A binder for the DUF3658 domain-containing protein from Hydrogenophaga faced a problem of mixed chemistry. The site was largely helical, with nonpolar side chains interspersed among polar and charged ones, and covering such a surface means shielding oily groups from water without leaving charges unpaired. Every structure and outcome described here was computed, and none was measured.

Target sequence: MARSDLQSACQTLAEALGALEQHVLALPAGPQRSHCLQAVHRMTHVFETELRIPLSQPAPEPALPVTGPEDALMRQIDDCLLDALTAEWRRAARVVGAAVAEWPDMPLEHFAQRLQVLAQAGRLQVRGDFTSLLHSEVRLPDVN

Starting design, a minibinder of 63 residues: SFADLSPKGQKRYLNMRARMAFNDLIRMLKDAHREVVEKGISDRIARILQGLIEEAKAARSLL

Structure prediction before any mutation:
Amino acid sequence: MARSDLQSACQTLAEALGALEQHVLALPAGPQRSHCLQAVHRMTHVFETELRIPLSQPAPEPALPVTGPEDALMRQIDDCLLDALTAEWRRAARVVGAAVAEWPDMPLEHFAQRLQVLAQAGRLQVRGDFTSLLHSEVRLPDVN
Amino acid sequence: SFADLSPKGQKRYLNMRARMAFNDLIRMLKDAHREVVEKGISDRIARILQGLIEEAKAARSLL
């Protein structure tokens, strides 16, 4: 799922939680209101701490750099994918095509996985259909 | 209008509005959960969404 679509879903859920709280507060005071309000506050806390805040942060960097040949290859692939990006939206299949030319024996699914990792790390943006990343569009993050 | 309702009618109206708000939240949570599961995005996010659905349903049942 694209990061912007997740952020949009989170905003919609935050608004729904706020609206729900207001309707619960309008109930007559009593055990029914108190129990529903406690539930709303617990749900809001879970949403903020487990969904909204973690999704608003960059993906954590890998815990330890590993200097073996496989890590060097992953860096080369990632660099190739990033070099094929621009500030303009471009189909992910075209970006992956640059990497396929360099590593023709590597499974296509691997390059799609690398794009997803890079998107989760905030190194690129994705938009489009959630059915396949390669049918989506990608670009470099905005430069301010 | 709300002001024309009896006190019992006003309580039922407010209860109905709260129930509808729970229903709206549950629908949105289920839609998000379905998408996360279908696209295989994150088991952790799917579990969190399912937990929120269950808690919202339990709270709604208190109305």

Each mutant added one substitution to the best design so far and was compared with it. Only improvements were carried forward.

## Mutant 1: L63Y

L63Y replaced the binder's last residue, which had no identifiable partner because the starting design could not be placed reliably on the target. The model indicated that the substitution weakened the interface. The mutant's placement was also uncertain, so no contact could explain the loss.

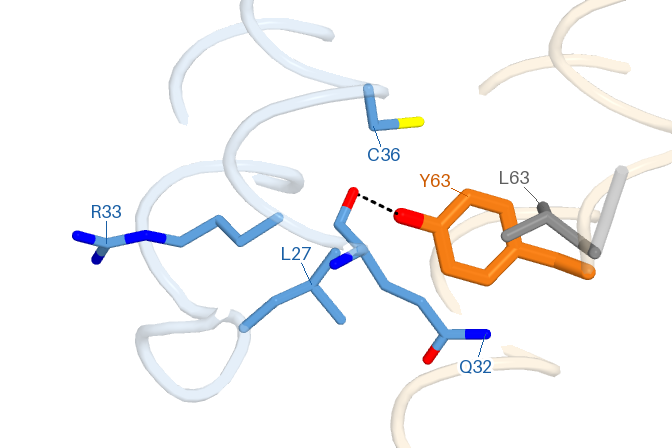
L63Y near target L27, Q32, R33 and C36, with the old binder laid onto the new pose, the old side chain gray, the new one orange and target residues blue. Dashes in these pictures mark polar contacts in a single prediction; a bond that most other predictions lack is treated as absent in the text.

## Mutant 2: A56F

A56F put an aromatic ring in the binder's second helix, replacing an alanine with no dependable contacts. According to the prediction, the binder was no better or worse at holding the target. It still lacked a settled position, and alanine stayed.

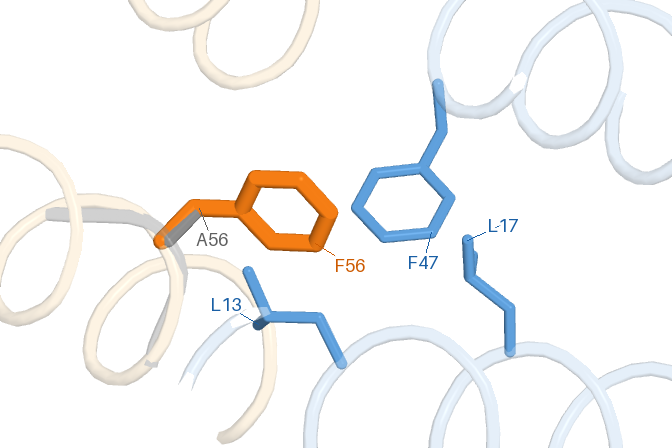
A56F near target L13, L17 and F47, with the old binder laid onto the new pose.

## Mutant 3: R17P

R17P changed an arginine in the binder's first helix whose partners were likewise undefined. Predicted binding was essentially unaffected. The proline rested against target H23, but its tendency to disrupt helices may have offset any benefit, and it was not kept.

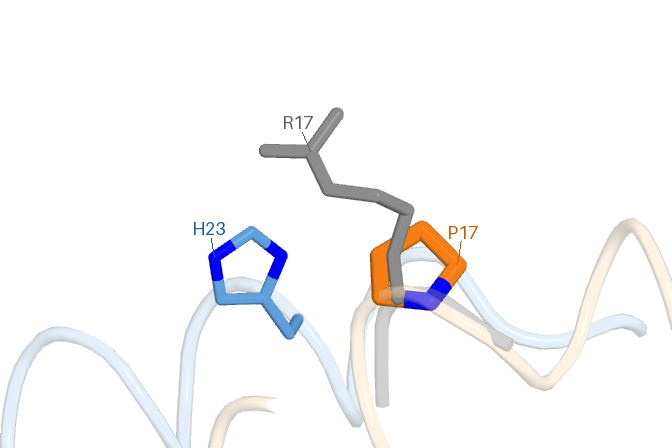
R17P beside target H23.

## Mutant 4: N23D

N23D introduced a negative charge into the first helix, at an asparagine with no reliable placement against the target. The mutant was predicted to bind better and became the best design so far. The binder now had a defined position, although its D23 made no lasting contact with the target. The benefit may have been indirect, perhaps through the binder's own fold or charge balance, but the contacts did not explain it.

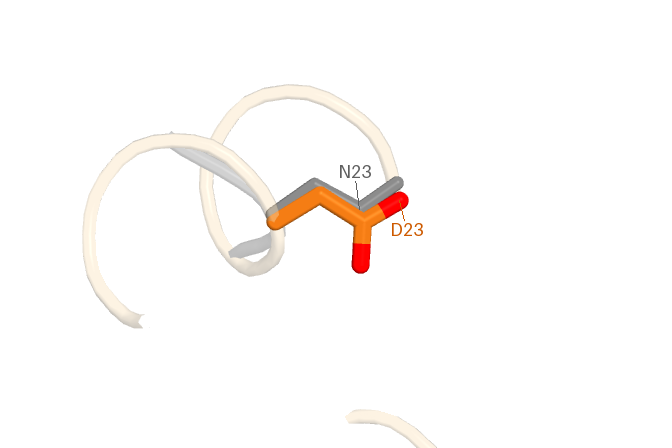
N23D, with the old binder laid onto the new pose and no target residue close enough to draw.

## Mutant 5: R17M

R17M removed the charge from a first-helix side chain that now lay against target H23. Compared with the best design so far, the mutant had better computed binding, and R17M was carried forward with N23D. Methionine touched the same histidine. A flexible, neutral chain may have suited the ring better than arginine did, while supporting the helix as the proline tried earlier could not.

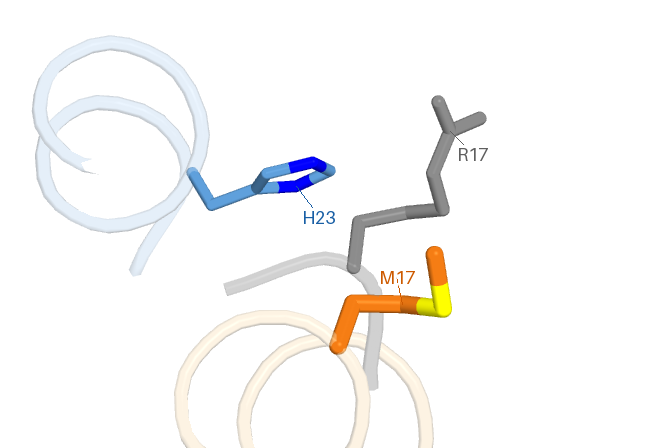
R17M beside target H23.

## Mutant 6: L14Y

L14Y enlarged a first-helix leucine that contacted target A26. When it was modeled, the complex was strongly destabilized. Tyrosine still met A26, so the loss did not come from a missing partner. Its rigid ring and polar hydroxyl may have fitted poorly against that small nonpolar residue.

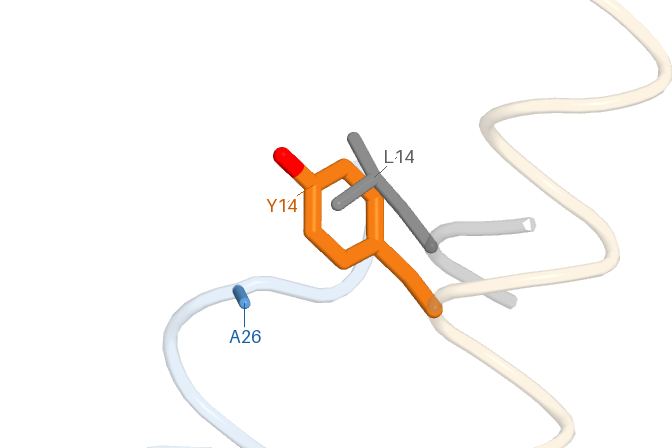
L14Y beside target A26.

## Mutant 7: R47M

R47M replaced a second-helix arginine that had no persistent contact with the target. In the model, the interface held up about as well as before. Methionine found no partner either, suggesting that this position contributed little, and arginine was retained.

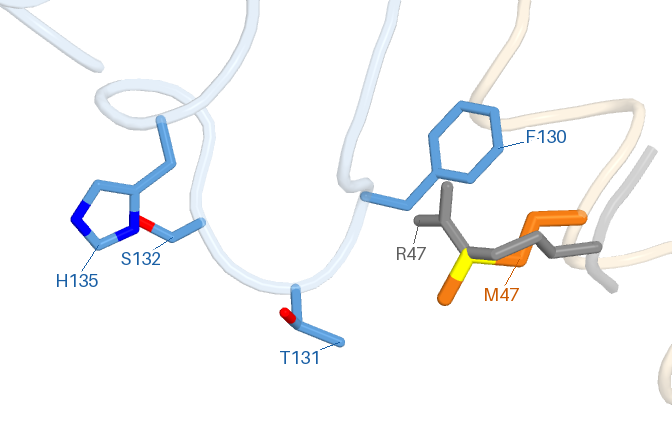
R47M with target F130, T131, S132 and H135.

## Mutant 8: L14V

L14V shortened the binder leucine that rested on target A26. The prediction made this binder worse at holding the target. Valine touched both A26 and L27 of the target, and binder L63 also gained contact with L27, so having more partners did not ensure a better fit. With tyrosine also disfavored, leucine probably offered the most suitable shape, and valine's weaker preference for helices may have added a cost.

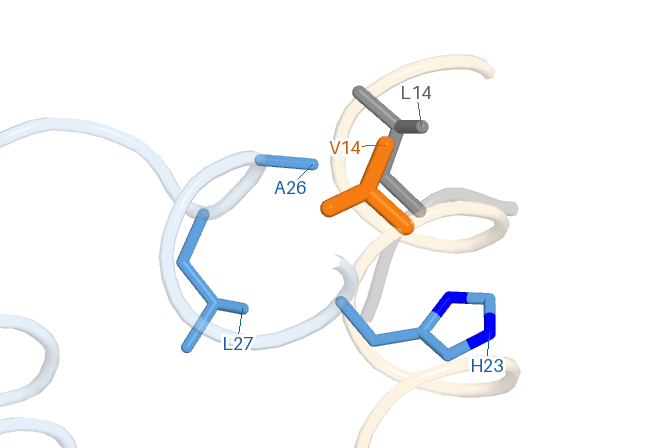
L14V among target H23, A26 and L27.

## Mutant 9: L63A

L63A trimmed the binder's terminal leucine, which by now lay against target C36. Predicted binding suffered. Alanine lost that contact, and a backbone hydrogen bond linked it to target Q32 instead. The bond apparently did not make up for the lost nonpolar surface.

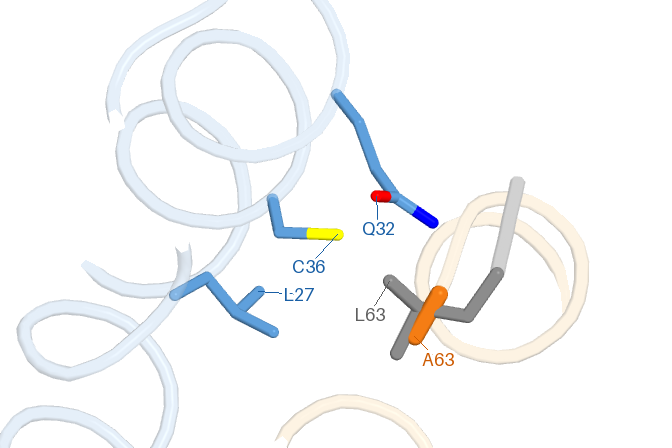
L63A near target L27, Q32 and C36.

## Mutant 10: A32L

A32L lengthened an alanine late in the first helix that had no regular partner on the target. The mutant was predicted to bind far better, and A32L joined N23D and R17M in the best design so far. Leucine reached target M1 and A9. It probably anchored this end of the helix by covering nonpolar surface that alanine was too short to reach.

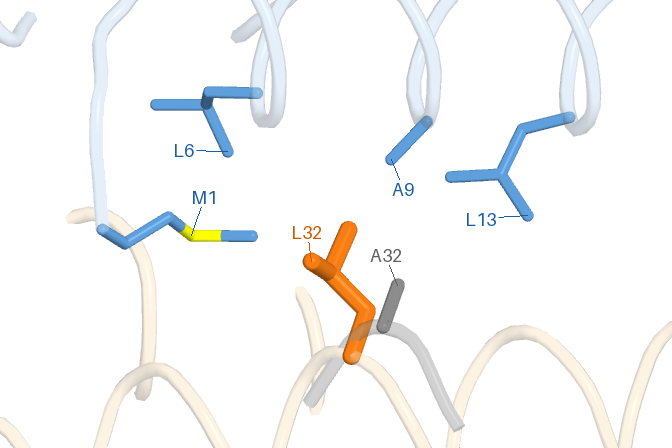
A32L among target M1, L6, A9 and L13.

## Mutant 11: E55R

E55R reversed the charge of a second-helix glutamate that lay against target R42 and M43 and formed a salt bridge with R42. Set against the best design so far, it was computed to be far worse. Arginine kept only the M43 contact, and the binder shifted. Binder A18 lost target H23, binder I48 lost target L51, and the salt bridge from binder R44 to target E50 broke. Replacing attraction to R42 with repulsion probably set off this wider disturbance.

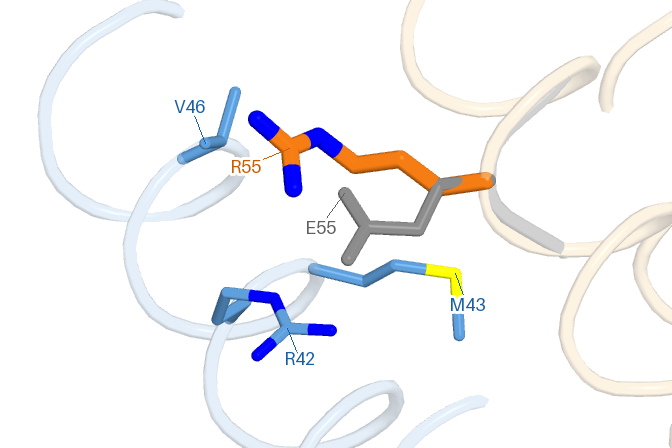
E55R near target R42, M43 and V46, with the old binder laid onto the new pose.

## Mutant 12: A56N

A56N placed a polar amide where a second-helix alanine touched target M43. The modeled complex was about as stable as before. Asparagine maintained the contact, while binder L25 lost its own contact with M43. Like phenylalanine in the starting design, asparagine seemed to be tolerated without adding anything, so alanine remained.

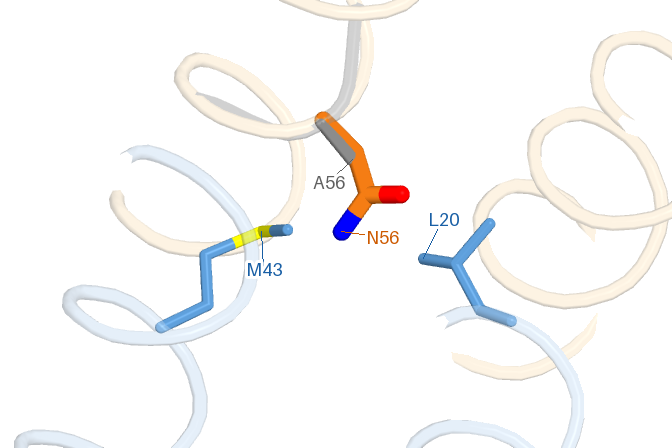
A56N near target L20 and M43, with the old binder laid onto the new pose.

## Mutant 13: L52V

L52V shortened a second-helix leucine that spanned target M43 and V46. The model showed a much weaker interface. Valine retained M43 but no longer reached V46, and a new contact between binder M28 and target L13 did not compensate. Leucine's length was probably needed to cover both residues of this hydrophobic patch.

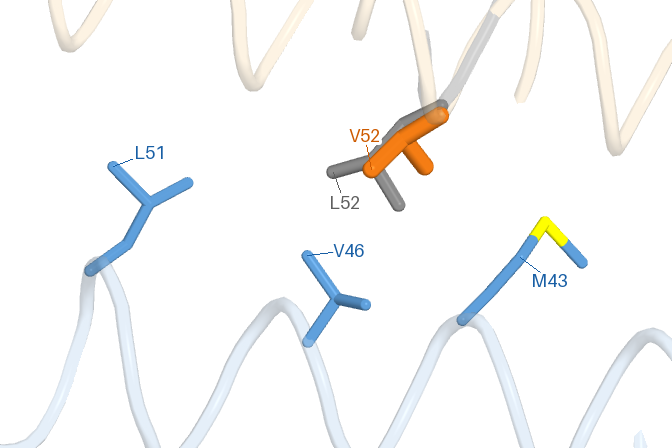
L52V among target M43, V46 and L51.

## Mutant 14: A21M

A21M added bulk to a first-helix alanine that sat against target L20 and H23. According to the prediction, the binder became far worse at holding the target. Methionine kept both partners and added target A19, but binder A18 lost contact with H23. The longer chain may have wedged apart helices that needed to lie close together.

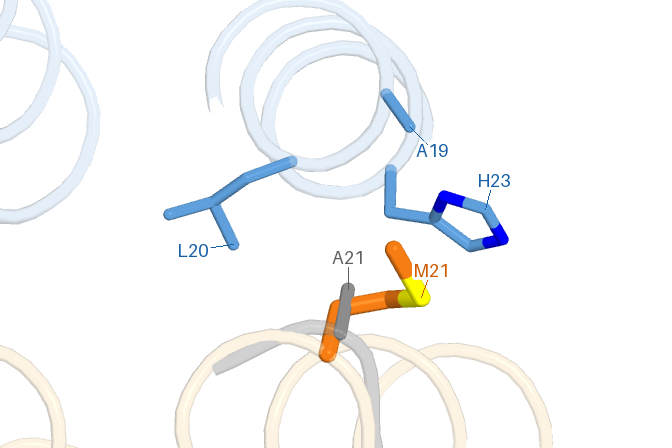
A21M against target A19, L20 and H23.

## Mutant 15: I41L

I41L moved the branch point of a side chain in the binder's connecting loop that touched target M1. Computed binding was largely unchanged. Leucine made the same contact, suggesting that either nonpolar shape served here, and isoleucine stayed.

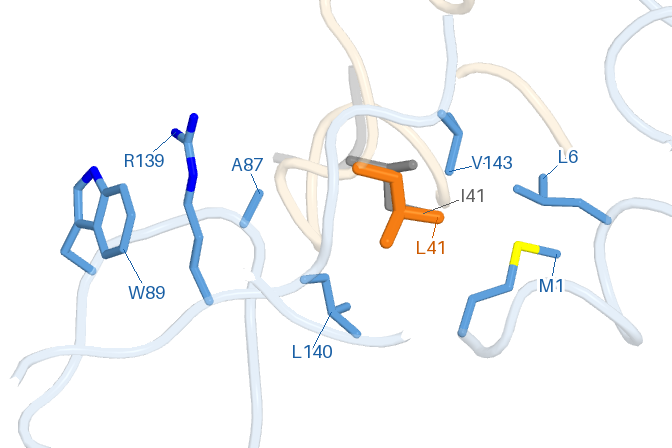
I41L with target M1, L6, A87, W89, R139, L140 and V143.

## Mutant 16: A21V

A21V put a branched side chain in place of the binder alanine facing target L20 and H23. The mutant was predicted to bind far worse. It could no longer be positioned reliably, so its contacts were unknown. Together with the methionine result, this suggested that the space had little room for anything beyond alanine's methyl group.

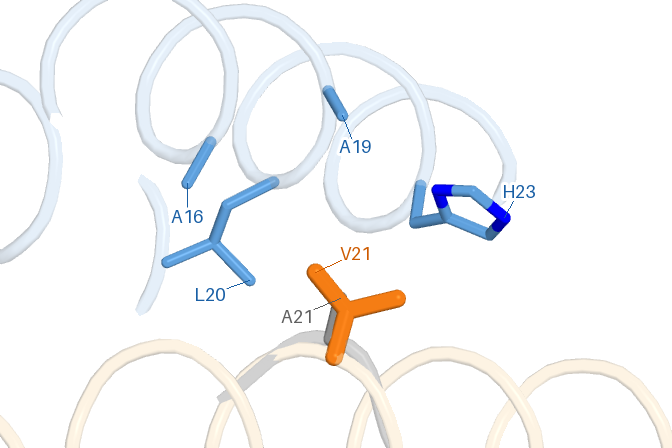
A21V with target A16, A19, L20 and H23.

## Mutant 17: L63V

L63V shortened the terminal leucine, which at this stage touched target Q32 and C36. It was predicted to be roughly equivalent to the best design so far and was not adopted. Valine only grazed those residues, and binder K11 lost contact with target P28. The terminus apparently tolerated a modest trim, although the deeper cut to alanine had been unfavorable in an earlier design.

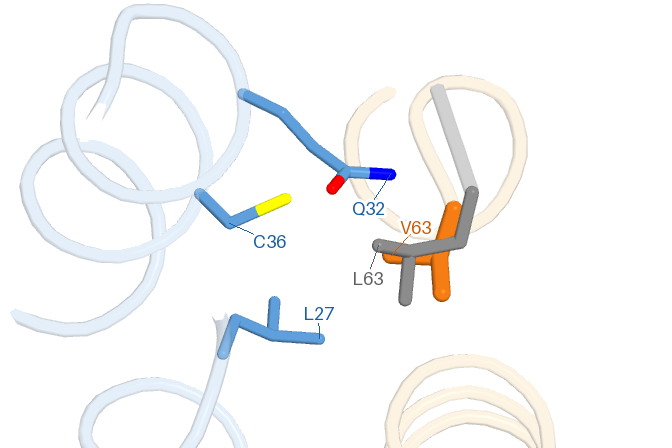
L63V near target L27, Q32 and C36.

## Mutant 18: L32F

L32F put an aromatic ring in place of the first-helix leucine that contacted target M1 and A9. When it was modeled, the stability of the complex hardly changed. Phenylalanine kept both partners and also reached target L6 and L13. Leucine may already have captured most of the benefit of covering this patch, and it was retained.

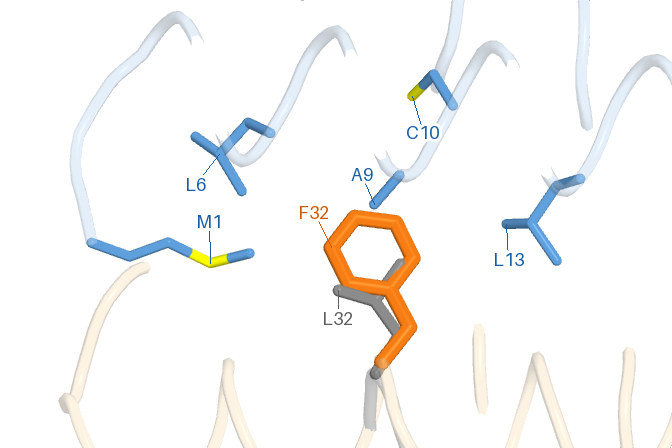
L32F among target M1, L6, A9, C10 and L13.

## Mutant 19: L63M

L63M exchanged the terminal leucine, lying against target Q32 and C36, for an unbranched nonpolar residue. The model left the interface about as strong as before, so leucine stayed. Methionine touched only C36, and binder N15 gained a hydrogen bond to target Q32. Meanwhile binder F22 lost target V24, and binder R44 lost its salt bridge to target E50. These gains and losses may have roughly cancelled.

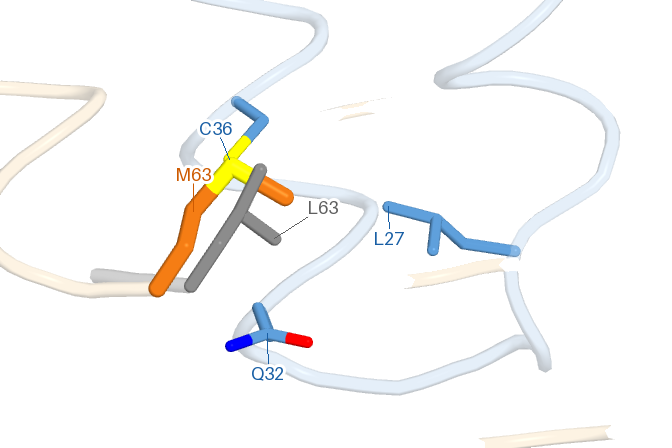
L63M near target L27, Q32 and C36.

## The resulting design and the target's preferences

The best design overall was mutant 10, which carried R17M, N23D and A32L. It was predicted to bind far better than the starting design, with a confidently modeled interface.

Final sequence: SFADLSPKGQKRYLNMMARMAFDDLIRMLKDLHREVVEKGISDRIARILQGLIEEAKAARSLL

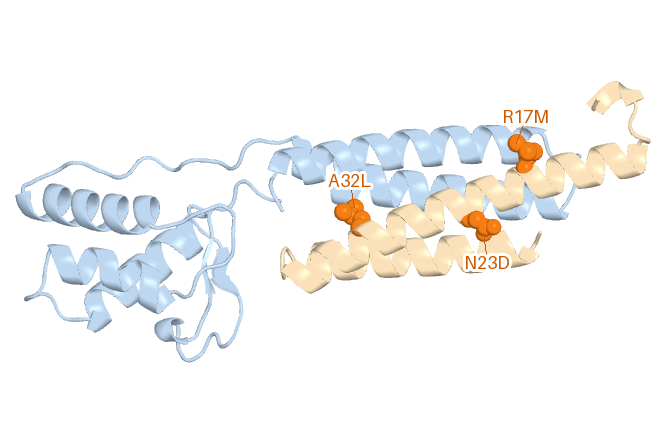
The whole final complex, with the target pale blue, the binder pale orange and the side chains changed by R17M, N23D and A32L as orange spheres.

The predictions favored two binder helices presenting a mainly nonpolar face, with side chains matched to the space available. In the first helix, that meant leucine at 14 against target A26, methionine at 17 against target H23, and a small alanine at 21 against target L20 and H23. Position 32 called for a large hydrophobic residue, leucine or phenylalanine, to reach target M1 and A9. Aspartate was preferred to asparagine at binder position 23, for reasons the contacts did not reveal. Binder A18, F22, L25, M28 and L29 extended the nonpolar face but were never varied.

In the second helix, the predictions favored leucine at 52 across target M43 and V46, and glutamate at 55 paired with target R42. Binder R44 formed another salt bridge, with target E50, and binder I45 and I48 covered target L51, although none of these was tested directly. At position 63, near target C36, leucine, valine and methionine served about equally. Binder positions 41, 47 and 56 accepted the substitutions tried without gaining from them.

The largest predicted penalties came from enlarging binder A21, shortening L52, reversing the charge of E55 and putting tyrosine at 14. Valine at 14 was also disfavored, as were alanine and tyrosine at 63 in the earlier designs where they were tried. Several mutants touched additional target residues without improving, so the predictions favored suitable size, shape and charge over extra contacts alone.